Student: The target is SlyX protein from unclassified Gammaproteobacteria.

Target sequence: MDQVIVDLQERLAHQEAAIDEFTRQSLAQDERIAALIRRIDQLETQLRELSEQVGEAVEDAPPPHY

Starting binder: MSEIEKLLKKLIELLKKRKKTKEKLKEINGKLIELEEDPDATDEAIEEVTSESEEFNSTLFEIQNQIVETQKLLDELVDQQ

This is the structural model for those sequences.
């Protein structure tokens, strides 16, 4: 009984340390993901604007229906 | 662009799973604290909950690795644009 409780306490302390490390890692990763998402949004907007400019340049032909 | 969209959907799904797994792990660890203080707790009950906690912690780090891998793929695709 006493040895089982000691083993439990050691494993719980290990788990608490693991959660703290995970929390630090995940906060840093979440910041990187947010920055990446903003880059993707900027690129999507830029691509959409370029696509509109190309469409205007080729308006001599009617567009296909969608 | 459809490749980026697929990876973003995967990333969102992984982030949701990570959050749910972390919340479950905290709940399980709360049970361990209660068992530590319970004079009626059996060795079997303590071992079962302890093993469950360790299994969820392994799962949590596995999910984190998949998030890192997915983010790396997104970085590569975005850099190709």
């Amino acid at each position: 009984m006493d040895q089982v409780i000691v083993d439990l306490q050691e494993r719980l302390a290990h788990q608490e340390a693991a959660i703290d490390e995970f929390t630090r890692q995940s906060l840093a990763q979440d910041e990187r993901i947010a920055a990446l998402i903003r880059r993707i949004d900027q690129l999507e907007t830029q691509l959409r604007e370029l696509s509109e400019q190309v469409g205007e340049a080729v308006e001599d032909a009617p567009p296909p229906h969608y | 662009m459809s490749e980026i969209e697929k990876l973003l959907k995967k990333l969102i799904e992984l982030l949701k799973k990570r959050k749910k797994t972390k919340e479950k792990l905290k709940e399980i660890n709360g049970k361990l604290i209660e068992l530590e203080e319970d004079p009626d707790a059996t060795d079997e009950a303590i071992e079962e909950v302890t093993s469950e906690s360790e299994e969820f912690n392994s799962t949590l780090f596995e999910i984190q690795n998949q998030i890192v891998e997915t983010q790396k793929l997104l970085d590569e695709l975005v850099d190709q644009q």

All structures and outcomes here come from computer modelling, not from measurement.

The first trial is Q64S, in the binder's second helix, where the glutamine rests against target F22. What happens?

Tutor: The predicted effect is neutral, so the starting design remains the parent. Serine only grazes target F22 and Q29, while binder N29 and I33 pick up contacts with target Q15 and L12, respectively. The glutamine apparently adds little.

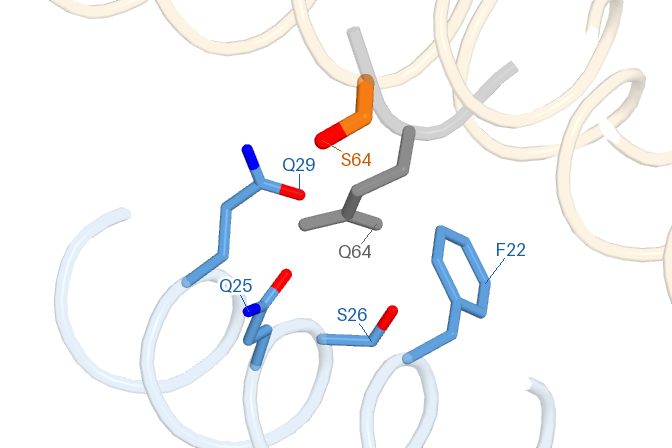
Q64S, with the old side chain in gray, the new one in orange, and target F22, Q25, S26 and Q29 in blue. Only one of the repeated predictions is pictured each time, with dashes for its possible hydrogen bonds; some don't hold up in repeat predictions, and the text doesn't count them.

Student: In the first helix, binder L32 lies against target L12. How does L32K do?

Tutor: It underperforms in silico and is dropped. No reliable bound arrangement emerges, so the reason is uncertain, but a charge probably sits poorly against that leucine.

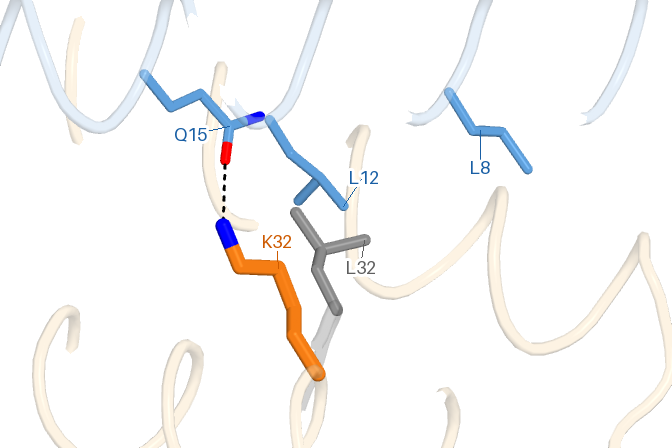
L32K beside target L8, L12 and Q15.

Student: What about T50M, in the second helix? The threonine contacts target R11.

Tutor: The modelled interface improves, and this becomes the parent. Methionine keeps target R11 and also reaches L12, suggesting that a longer, flexible nonpolar chain fills the space better.

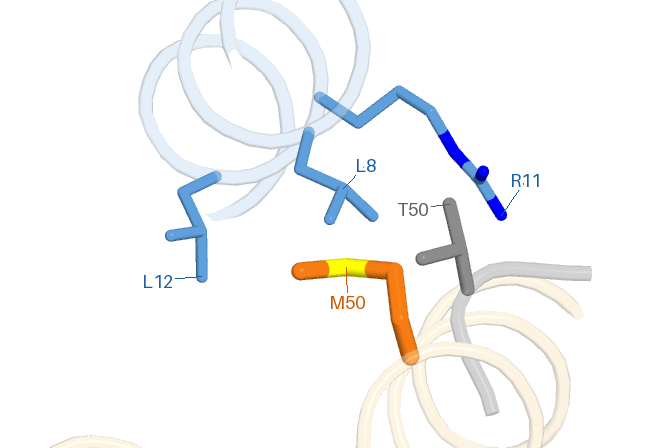
T50M with target L8, R11 and L12.

Student: One turn along, binder E54 forms a salt bridge with target R11 and touches Q15. What does E54K do?

Tutor: The predicted effect is strongly negative, so E54 stays. The complex cannot be placed with confidence. A plausible cause is that lysine turns attraction to the arginine into repulsion.

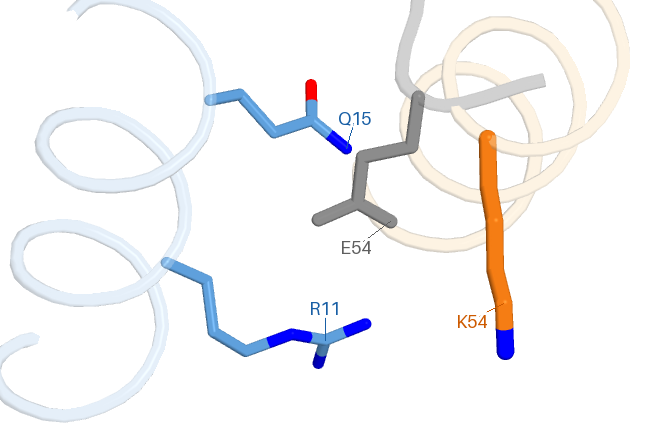
E54K near target R11 and Q15.

Student: V68P replaces a second-helix valine that leans on target Q29. How does it fare?

Tutor: About level with the parent in silico, and it is not kept. Proline hardly reaches Q29. Binder Q71 gains a hydrogen bond to the backbone of target R32, while binder R18 loses its bond to target S26. Proline usually strains a helix, and the contacts don't explain the tolerance here.

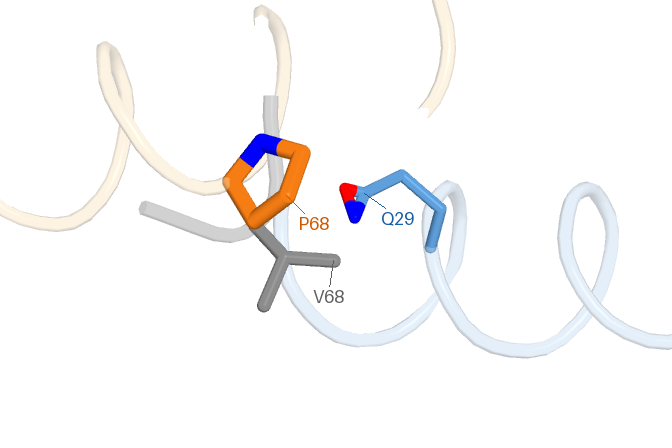
V68P next to target Q29.

Student: Binder M50 sits against target R11 and L12. What comes of M50Y?

Tutor: The modelled interface deteriorates, and methionine is retained. Tyrosine contacts target R11 and Q15 but leaves L12. Binder E36 gains contacts with target L8 and Q9, but losses include the salt bridge from binder E54 to target R11 and hydrogen bonds from binder R18 and S53. The rigid ring seems to shift how the partners meet.

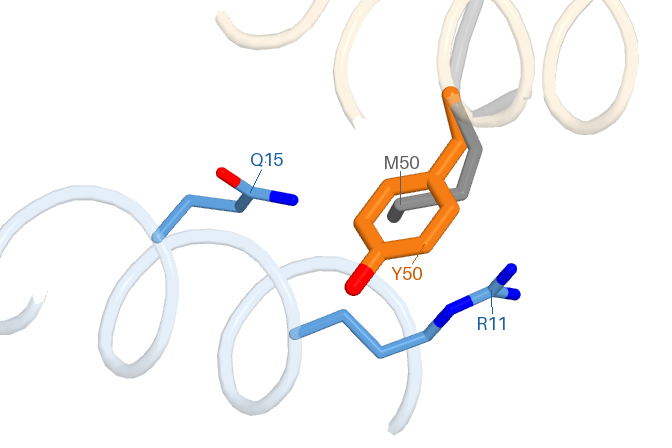
M50Y with target R11 and Q15, the old binder overlaid on the new pose.

Student: And E36K? That first-helix glutamate just brushes target L12.

Tutor: The prediction hardly moves, so the parent stands. Lysine makes only glancing contact with target Q9. Neither residue engages much here, which may be why reversing the charge matters so little.

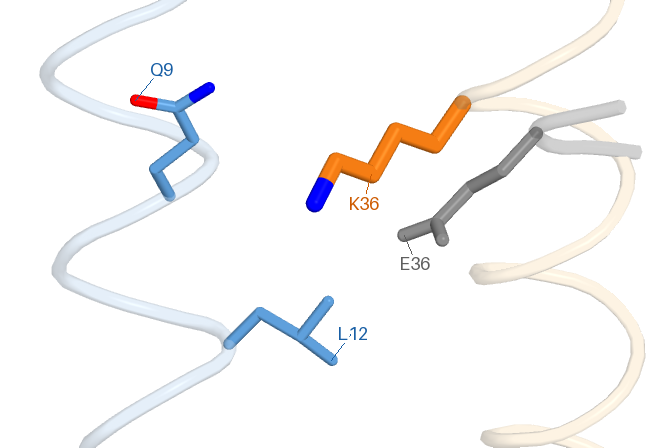
E36K alongside target Q9 and L12.

Student: Binder S53, in the second helix, hydrogen-bonds to target Q15 through its side chain and backbone. What happens with S53L?

Tutor: It underperforms in silico and is set aside. Leucine touches Q15 without those bonds, although binder N57 now bonds to Q15 and contacts target I19. A small polar residue probably suits the glutamine's amide better.

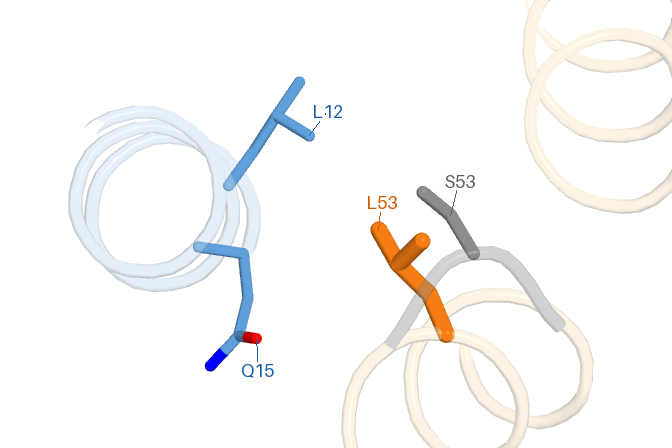
S53L with target L12 and Q15.

Student: In the current parent, Q64 touches target F22, Q25 and Q29, and its backbone hydrogen-bonds to Q29. How about Q64T?

Tutor: No real change is predicted, and the parent stays. Threonine only skims those residues, and binder R18 loses its hydrogen bond to target S26. As with serine, giving up the glutamine's contacts appears to cost little.

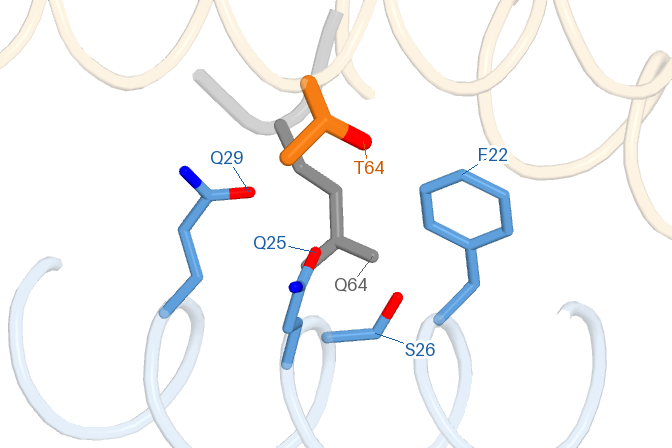
Q64T among target F22, Q25, S26 and Q29.

Student: And Q64L, replacing the same glutamine against target F22, Q25 and Q29?

Tutor: That outperforms the parent in silico and is carried forward. Leucine rests on target F22 and Q25 and keeps the backbone bond to Q29, while binder Q71 gains a bond to the backbone of target R32. Leucine likely gives the phenylalanine ring a better nonpolar partner than glutamine, serine or threonine does.

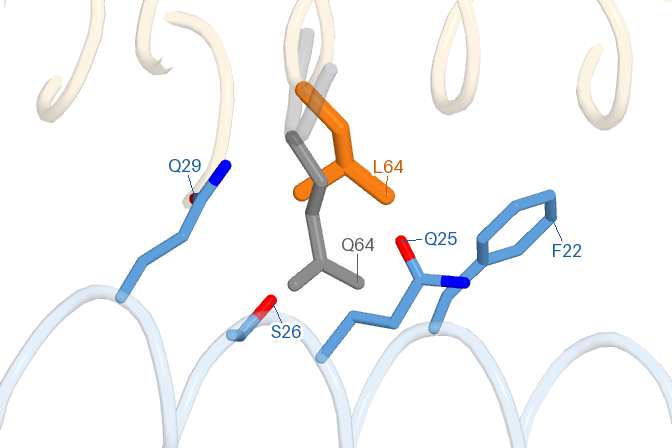
Q64L facing target F22, Q25, S26 and Q29.

Student: Binder S51, also in the second helix, makes only faint contact with target R11. What does S51E do?

Tutor: The predicted effect is neutral, so serine stays. Glutamate makes no consistent contact with the target, despite the arginine nearby. This position probably lies too far toward the edge of the interface for the added charge to matter.

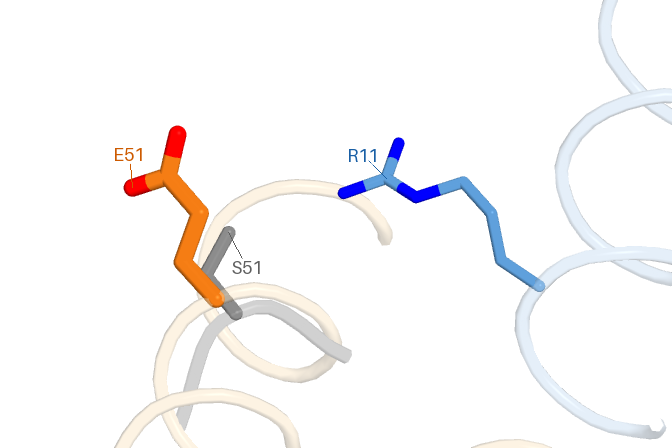
S51E near target R11.

Student: Next is L32M+I33K, in the first helix. Binder L32 contacts target L12, which binder I33 scarcely reaches. What is the result?

Tutor: The predicted effect is positive, and both mutations join the parent. Methionine spans target L8, R11, L12 and Q15, while lysine lies along target L12 and forms a salt bridge with E16. Elsewhere, binder E36 gains a hydrogen bond to target Q9, and losses include binder E47's salt bridge with target R11. Broader packing or the new charge pair could be responsible, but neither mutation is tested alone.

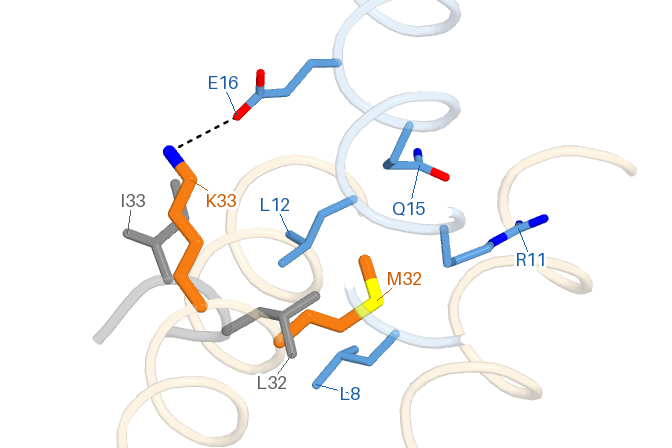
L32M+I33K with target L8, R11, L12, Q15 and E16.

Student: Binder D75, in the second helix, forms a salt bridge with target R39. What does D75E bring?

Tutor: A tie in silico, so aspartate remains. Glutamate pairs with target R32 instead and touches L36. Trading one arginine for another looks like an even exchange.

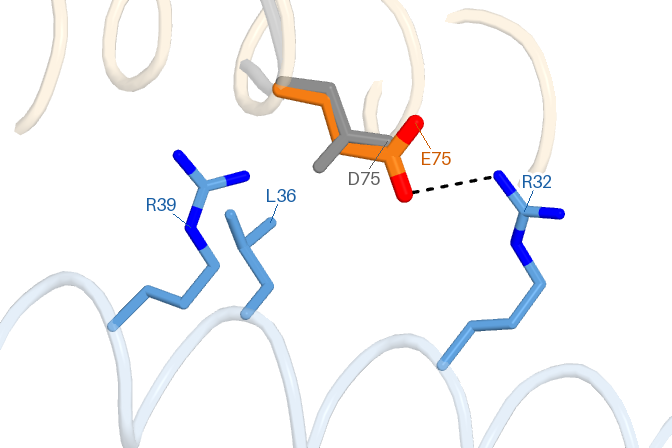
D75E with target R32, L36 and R39.

Student: A turn earlier, binder Q71 lies against target R32 and hydrogen-bonds to its backbone. How does Q71V compare?

Tutor: The modelled interface improves, giving a new parent. Valine meets target I33 instead. Binder L25 gains contact with target I19, while binder V78 loses target L36. Nonpolar packing against the isoleucine may be worth more than a hydrogen bond that water could also supply.

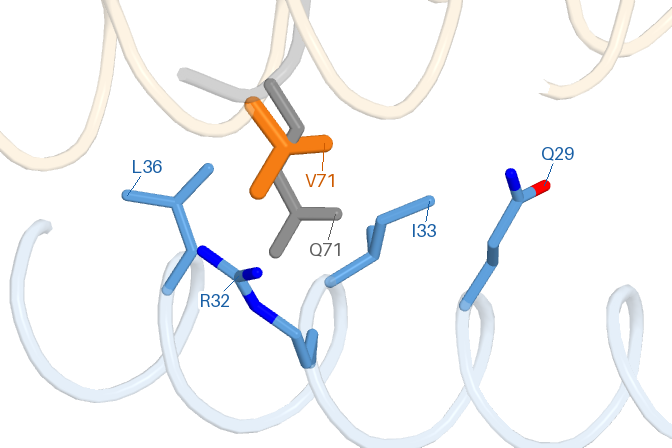
Q71V near target Q29, R32, I33 and L36.

Student: What about N29H? This first-helix asparagine touches target Q15 and I19.

Tutor: The predicted effect is negative, so asparagine stays. Histidine keeps those partners and adds target E16, and binder V71 picks up target R32. The contacts don't account for the decline, though the ring may fit awkwardly.

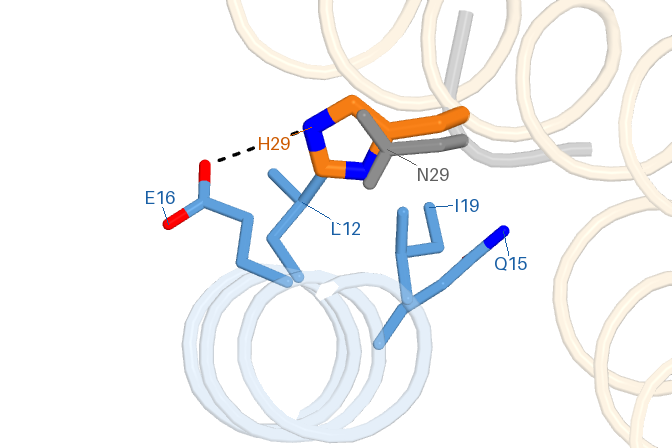
N29H beside target L12, Q15, E16 and I19.

Student: Binder L64 rests on target F22 and Q25, with its backbone bonded to Q29. What happens with L64Y?

Tutor: It underperforms in silico, and leucine is kept. Tyrosine preserves those contacts and also presses on target Q29, but binder R18 loses its hydrogen bond to the backbone of target S26. A bulky ring may be more than this site comfortably holds.

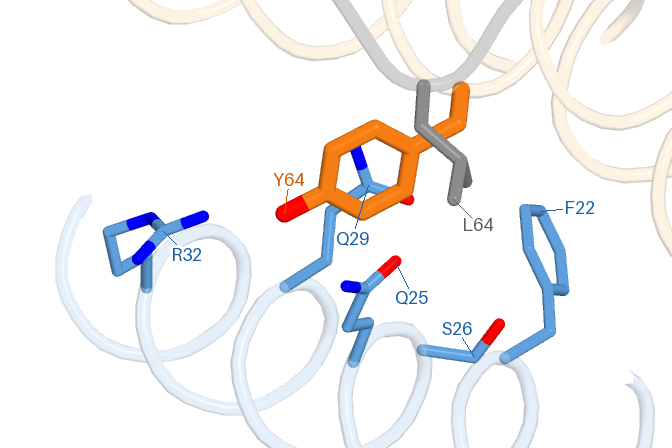
L64Y with target F22, Q25, S26, Q29 and R32.

Student: Early in the second helix, binder D43 contacts target V4. How does D43W fare?

Tutor: The modelled interface deteriorates, so the parent is unchanged. Tryptophan lies on target I5 and L8 instead. Some contacts return, including binder E47's salt bridge with target R11, but binder M32 loses target L8 and R11, and binder K22 loses its bond to target T23. The large ring perhaps displaces neighbouring packing.

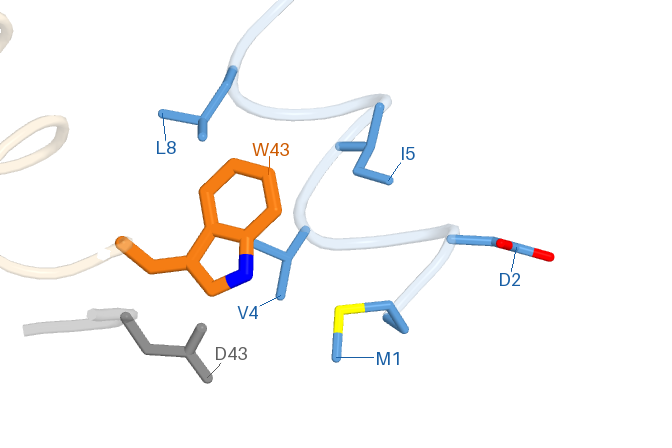
D43W near target V4, I5 and L8.

Student: Which design is best overall?

Tutor: The one carrying L32M+I33K+T50M+Q64L+Q71V. It outperforms the start in silico by a wide margin, and its interface is predicted with confidence.

Final binder: MSEIEKLLKKLIELLKKRKKTKEKLKEINGKMKELEEDPDATDEAIEEVMSESEEFNSTLFEILNQIVETVKLLDELVDQQ

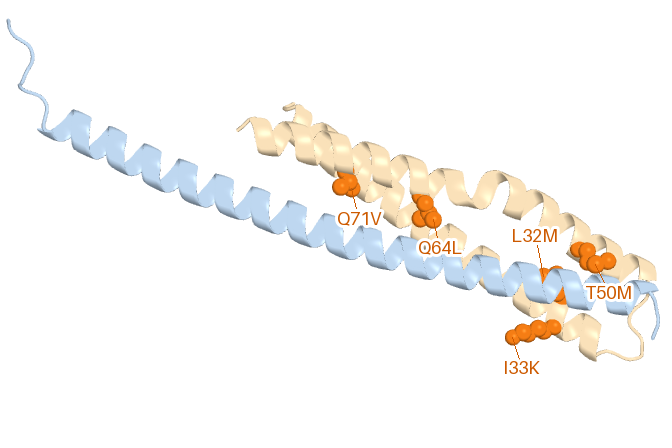
The final complex, with the target pale blue, the binder pale orange and the side chains changed from the start as orange spheres.

Student: So what does this target want from a binder?

Tutor: The predictions favor aliphatic side chains along its helical face: methionine at binder position 50 near target L8 and R11, leucine at 64 against target F22, and valine at 71 against target I33. They also favor binder M32 and K33 as a pair, covering target L12 and complementing the charge of E16.

Unchanged residues support these. Binder L25, L60 and F61 surround target F22, binder L11 and L15 meet target I33, and binder L8, L74 and V78 cover the stretch from target L36 to L43. Binder R18 pairs with target D30, and binder D75 and D79 with target R39. Beside target Q15, the small polar binder residues N29 and S53 are preferred over the replacements tried.

The predictions disfavor lysine at binder position 32 and especially 54, leucine at 53, and the rings tried at 29, 43, 50 and 64, even where they add contacts.